Mutating a minibinder against a Shewanella DUF2057 protein

A methionine lies at the center of this site, on a helix near the C-terminus of the target, a DUF2057 family protein from Shewanella. Leucines, a phenylalanine and histidines surround it, with strands and loops alongside. The binder is a helical protein of 71 residues.

Target sequence: MNTLLKTALITGLFATLNANATTLAFPDTIKVTGVNGEHNGHSQMVDLQQGQQLIEIQYHDIFAANADDSGAWVKSDPLYLLVKFADEGDYQLELPQIYSEDDAYDFLEQPMLTLRNAQGQGEQVTLMTHHQLMAQLLFAKQ

Starting binder: MDEIRKLLTPKEQFDLIARALGYLSVSDARFFVRAYEVAHEENPDLFPEEHLEELKRELREYEREMEREGQ

Predicted structure:
Amino acid sequence: MNTLLKTALITGLFATLNANATTLAFPDTIKVTGVNGEHNGHSQMVDLQQGQQLIEIQYHDIFAANADDSGAWVKSDPLYLLVKFADEGDYQLELPQIYSEDDAYDFLEQPMLTLRNAQGQGEQVTLMTHHQLMAQLLFAKQ
Amino acid sequence: MDEIRKLLTPKEQFDLIARALGYLSVSDARFFVRAYEVAHEENPDLFPEEHLEELKRELREYEREMEREGQ
């Protein structure tokens, strides 16, 4: 327990390793279940390389339309976010306003989100279903 | 250009397809495994035979599992 060891460890660790990384933060209603085909079922934030990424997610939320029921879960099958990160930095996914079970089903019918870059600029992105992904992988023009 | 195919190696594509089968109806799973078989016949470098054989095995297991559940 030497003060010099403590100081050297802290200084060396922080000064050199916080290079520009790309991160993507997700709302609490989005669970990340995979990145580029590898399953990773538990993060609200992922570290990503620059370039194109394929991220598997699932939407989940609970809605109680009235006080006399336990609520209704809306849980999606896997959905896929295909995005290209041209710049390093912290990105955020933003959902539209979803206040009710009906809003959630409307969202899942055409799941459009905003991808906000580190500069605060937003881009609309649409999630793919597993059927759309499979069709892209197997039937896209070669 | 198909951007998704360019993003993933054949192994990564296979892993994604195999994982997704369990979210499909048995009918849809059969359809997509057949599509993989056709893709293998057209381009075996992108859709290798070893991955096709594993998908067929996984489909058979999925079919057995769904039959035990009454489906």

All structures and binding outcomes here come from computed predictions, and none is measured. Each design mutates the incumbent, the best binder so far, and is compared with it.

Design 1 makes M1Q and E12K, and the modelled interaction gets stronger. Binder position 1 has no steady target contact before or after. On binder helix 2, E12 only grazes target N36 and G37, whereas K12 lies against target E38 and forms a salt bridge. Charge complementarity is a plausible cause, though the mutations are not tested separately. Both carry forward in the new incumbent.

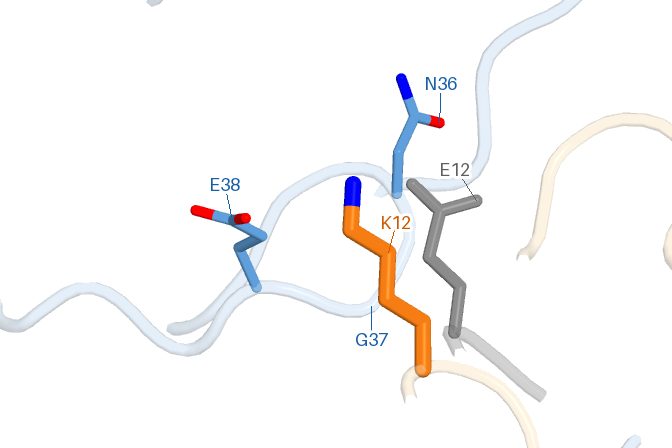
E12K beside target N36, G37 and E38, with the old side chain gray, the new one orange and target residues blue. Each close-up shows one of several predicted models, with close polar atoms joined by dashes; only those that persist from model to model count as bonds in the text.

Design 2, with A35M and Y36H on helix 3, is predicted to weaken binding. Binder A35 sits against target L138 and F139, but methionine keeps only F139. Histidine meets target L138 as the tyrosine does, while binder I17 loses that leucine. The fit around it seems to loosen, and the incumbent stays.

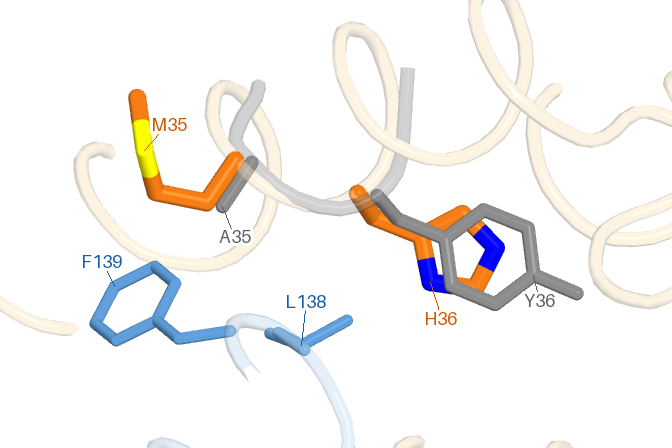
A35M and Y36H with target L138 and F139.

Design 3 combines K12E and Q13M, leaving the modelled interface about the same. The salt bridge gives way to a like charge near target E38, and methionine takes over the glutamine's contact with target L137. Either better hydrophobic packing offsets the repulsion or the salt bridge matters less than design 1 suggests. Neither mutation is kept.

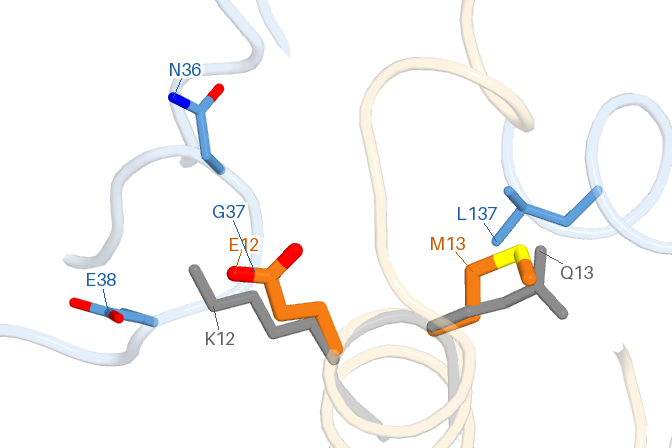
K12E and Q13M with target N36, G37, E38 and L137.

With R19G and F32P, in design 4, the modelled interface deteriorates sharply. In the incumbent, R19 pairs with target E56 and touches H39, while binder F32 rests on target H131, M134, L138 and F139. The variant cannot be placed reliably. Both side chains are gone, and glycine and proline tend to destabilize helices, so lost contacts or a damaged fold could be responsible.

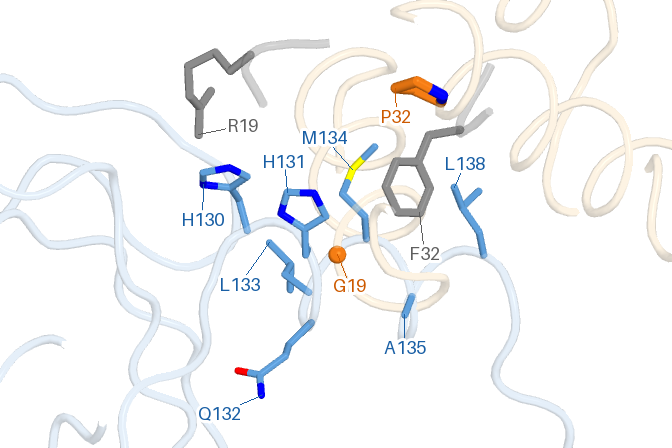
F32P and R19G laid onto the incumbent's pose, near target H131, M134 and L138.

Design 5 introduces Q1R and Y23R and is predicted to impair binding severely. The terminal arginine merely brushes target A140. On binder helix 2, Y23 covers target D77, P78 and H130, and its replacement loses D77 despite their opposite charges. A flat ring may suit this patch better, but so modest a contact change does not explain the size of the drop.

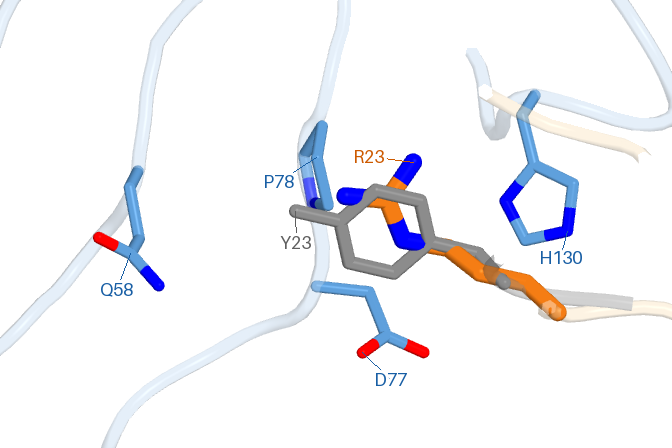
Y23R among target Q58, D77, P78 and H130.

Design 6 carries A35L and F47I, and the modelled interaction gets much weaker. The alanine's close fit against target L138 and F139 becomes a glancing contact with M134 and L138. Binder loop position 47 stays peripheral. Binder I17, A20 and Y23 also lose contacts with the target helix. As in design 2, a larger residue at binder position 35 may hold the surfaces apart.

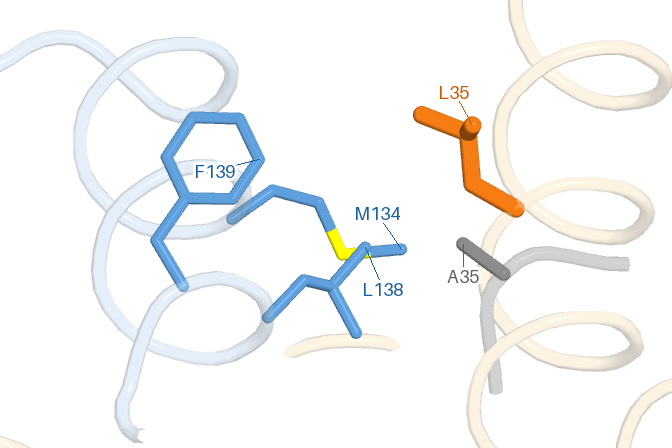
A35L facing target M134, L138 and F139.

D2H and F31Y make up design 7, and predicted binding is essentially unchanged. Binder position 2 has no steady partner in either model. On helix 3, tyrosine meets target F139 as phenylalanine does, suggesting that the shared ring is enough and the hydroxyl is tolerated. The incumbent is retained.

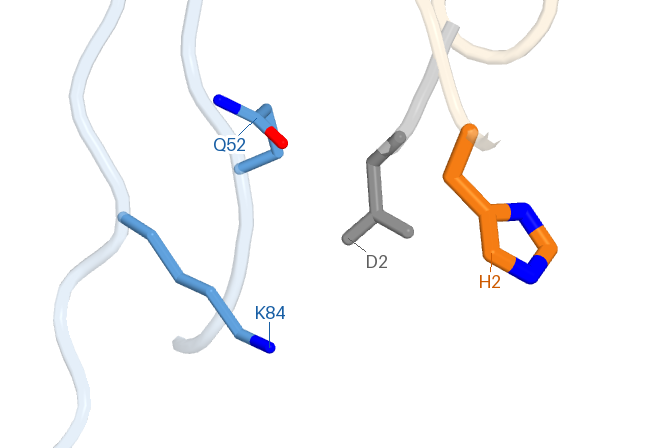
D2H with target Q52 and K84.

Design 8 pairs R5P with L8H and is predicted to weaken binding greatly. Binder R5, on helix 1, hydrogen-bonds to the backbone of target L137 and A140, and binder L8, in the following loop, leans on target N36. No dependable pose emerges for the variant. Proline cannot donate those bonds and may distort the helix, although the histidine could contribute too.

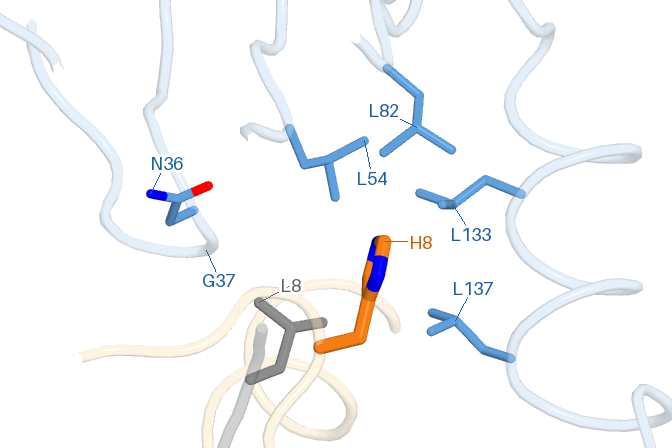
L8H laid onto the incumbent's pose, near target N36, G37, L54 and L137.

In design 9, D2E and I4R make the modelled interaction far weaker. Binder D2 has no steady contact to lose, but I4 nestles among target L82, L133, Q136 and L137. The variant's placement is uncertain. Putting a charge into that largely hydrophobic cluster is a likelier cause than lengthening an acid near the terminus.

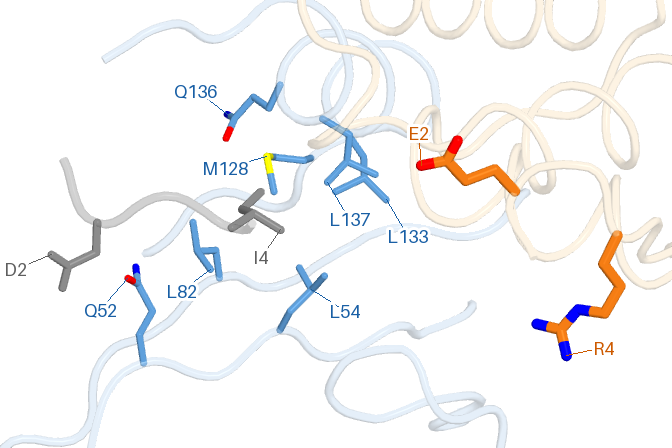
I4R and D2E laid onto the incumbent's pose, near target L82, L133, Q136 and L137.

Design 10 makes Q13F and F32Q, and the modelled interface deteriorates badly. Binder Q13 touches target L137 in the incumbent, and binder F32 spans the target helix from H131 to F139. The new pose is too uncertain for its contacts to be read. As in design 4, losing the ring at position 32 is a reasonable suspect, but added bulk at 13 cannot be excluded.

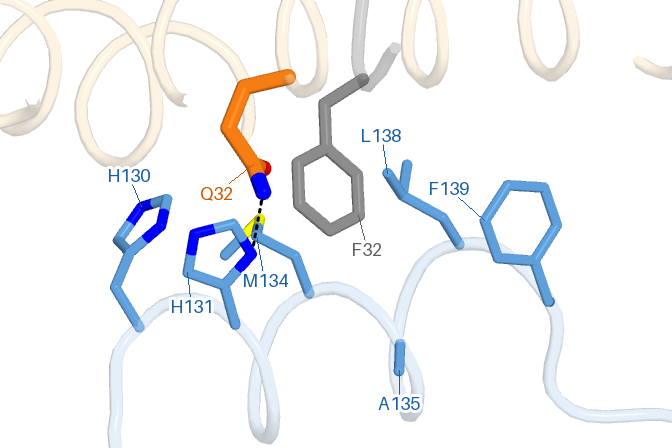
F32Q with target H131, M134, L138 and F139.

Design 11, with A20V and F32Y, is predicted to improve binding. On helix 2, valine keeps the alanine's contact with target M134 and also reaches H130. Tyrosine preserves the phenylalanine's contacts and adds a hydrogen bond to target H131. Elsewhere, binder L16 gains target L137, while binder Q13 and L24 loosen their contacts. Both mutations extend an existing fit by a small step, and either could account for the gain. This becomes the incumbent.

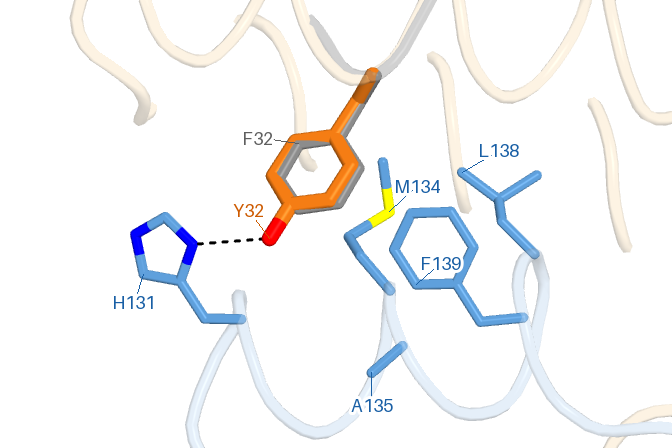
F32Y with target H131, M134, L138 and F139.

Design 12 tries R5Q and Q13M, and the modelled interaction holds level. Glutamine at binder position 5 loses the backbone hydrogen bonds to target L137 and A140 and only skims that region. Meanwhile binder M13 settles against target L137, and binder F47 against target L138. The packing may compensate, or the bonds may be worth little. The mutations are set aside.

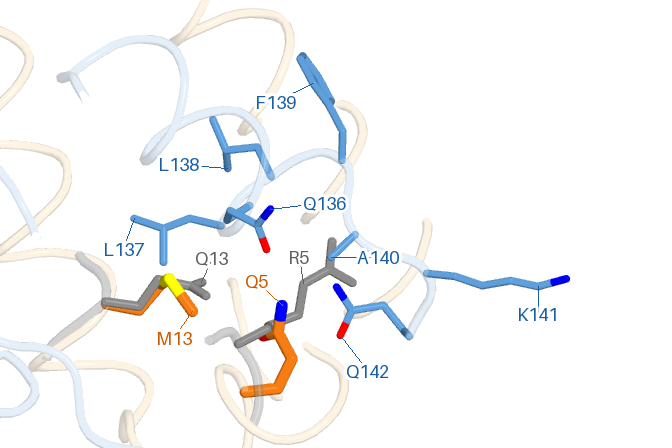
R5Q and Q13M along target Q136 through Q142.

Design 13 brings E3P and E67A, with no appreciable change in predicted binding. Proline rests on target Q52, which the glutamate hardly reaches, and is probably tolerated because it falls at the start of helix 1. Binder position 67, on helix 4, makes no steady target contact either way. The incumbent stands.

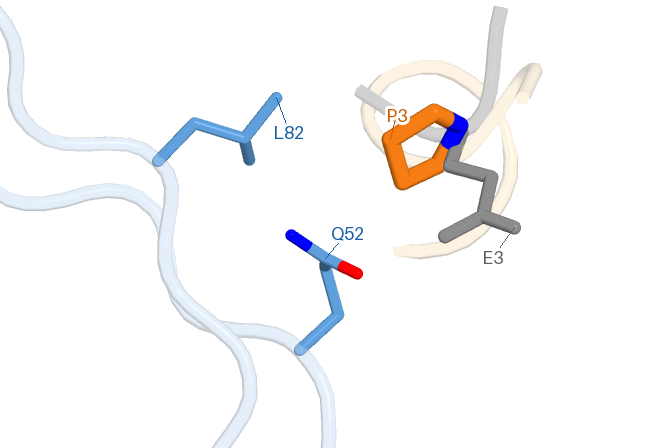
E3P near target Q52 and L82.

With R5Q and D28E, design 14 leaves the modelled interface much as it is. This time glutamine keeps the hydrogen bond to the target L137 backbone, losing the one to A140. On helix 3, the longer acid stays against target H131 and adds a hydrogen bond. Together with design 12, this suggests that binder position 5 does not require arginine. Neither mutation is adopted.

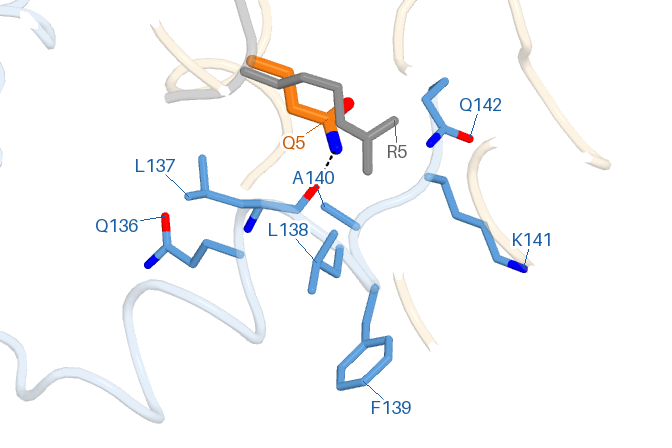
R5Q along target Q136 through Q142.

Design 15 makes L16Q and L24Y and is predicted to impair binding heavily. Binder L16, on helix 2, lies against target L133 and L137, whereas glutamine hydrogen-bonds to target H39, E56 and Y80. In the binder loop, Y24 loses even the leucine's faint contacts. Binder V20 also loses target M134, and binder Y32 loses target H131. The new polar bonds apparently do not repay the disruption along the target helix.

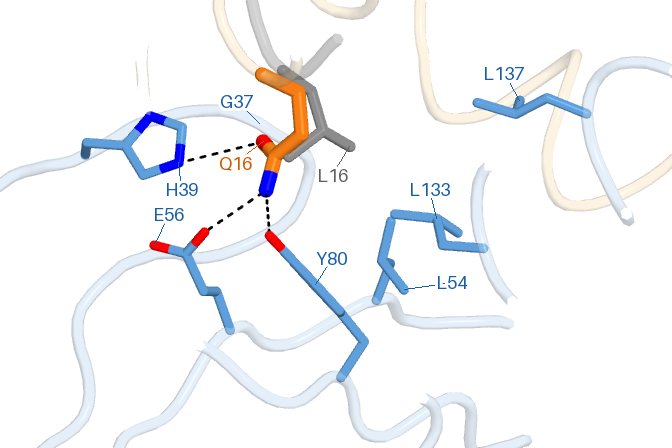
L16Q among target H39, E56, Y80, L133 and L137.

In design 16, with L16M and Y36N, the modelled interaction gets much weaker. Methionine meets target Y80 instead of L133 and L137, and the short asparagine scarcely reaches target L138, where the tyrosine rests. Both mutations give up packing on target leucines. Their shares are unresolved, but shape may matter at binder position 16 as well as hydrophobicity.

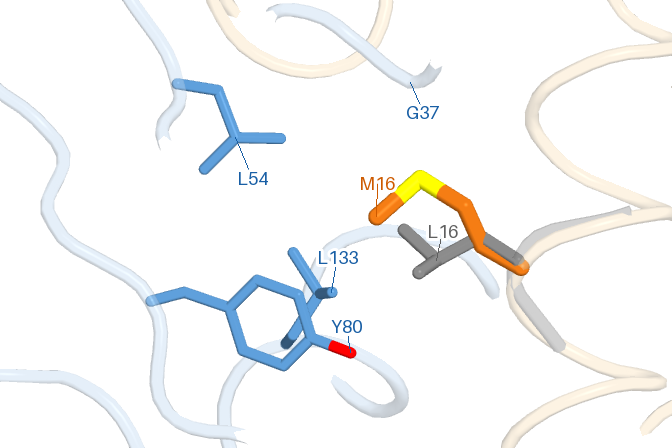
L16M with target G37, L54, Y80 and L133, the old binder laid onto the new pose.

Design 17 combines R5E and L7H, and the modelled interface deteriorates steeply. In the incumbent, L7 lies across target strand residues Q52, Q53 and L54, and binder R5 bonds to the target backbone. The variant has no trustworthy pose. Unlike arginine or glutamine, glutamate cannot donate side-chain hydrogen bonds to carbonyls, and the more polar histidine may fit the strand poorly.

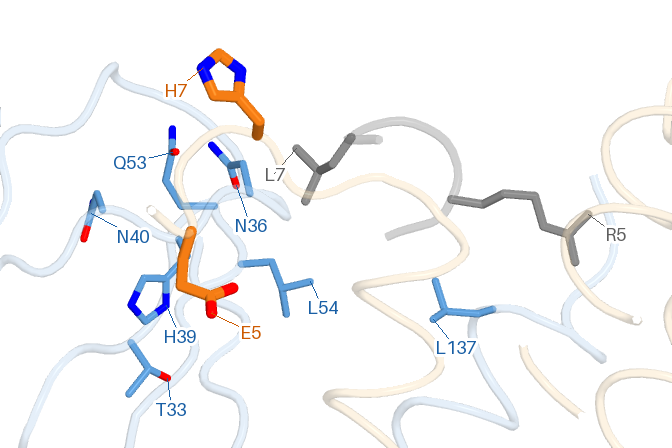
L7H and R5E laid onto the incumbent's pose, near target Q53, L54 and L137.

Design 18, carrying I4N and L8I, is predicted to weaken binding by a wide margin. Asparagine loses the isoleucine's hold on target L82, Q136 and L137, and binder position 8 leaves target N36 for a slight touch on Q52. The binder shifts, gaining some contacts but pulling its L7 off target Q52 and Q53. This agrees with design 9 in suggesting that I4 anchors helix 1, though neither design isolates it.

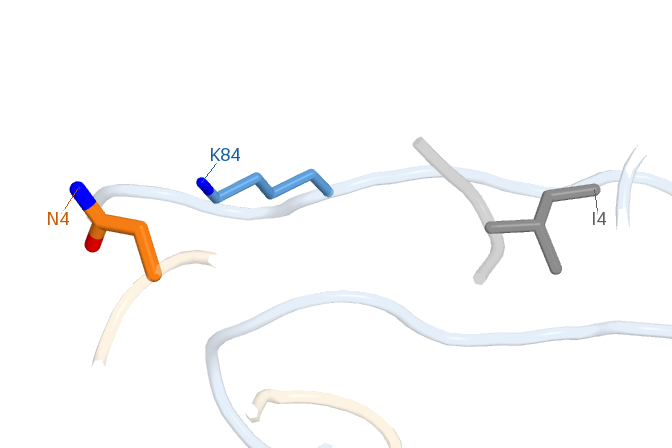
I4N with target K84, the old binder laid onto the new pose.

The best overall is design 11, which carries M1Q, E12K, A20V and F32Y. Its modelled interaction is far stronger than the starting binder's, and its interface is predicted with confidence.

Final binder: QDEIRKLLTPKKQFDLIARVLGYLSVSDARFYVRAYEVAHEENPDLFPEEHLEELKRELREYEREMEREGQ

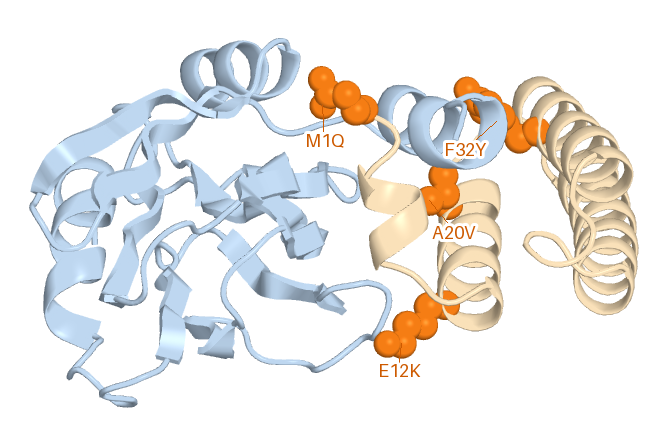
The final complex, with the target pale blue, the binder pale orange and side chains that differ from the start as orange spheres.

The predictions favor close hydrophobic packing along the target helix from L133 to F139, though paired mutations make each position's role an inference. On the binder, that means isoleucine at 4, leucine at 16, a compact valine at 20 and a small alanine at 35. Aromatic rings suit 31, 36 and especially 32, where tyrosine also hydrogen-bonds to target H131. At the rim, the models favor binder L7 on the target strand, binder Y23 over target P78, binder R19 opposite target E56 and a hydrogen-bond donor at binder position 5. The case for lysine opposite target E38 is less firm. They disfavor polar residues at the hydrophobic anchors, bulk at 35, acid or proline at 5, and glycine or proline within the contacting helices.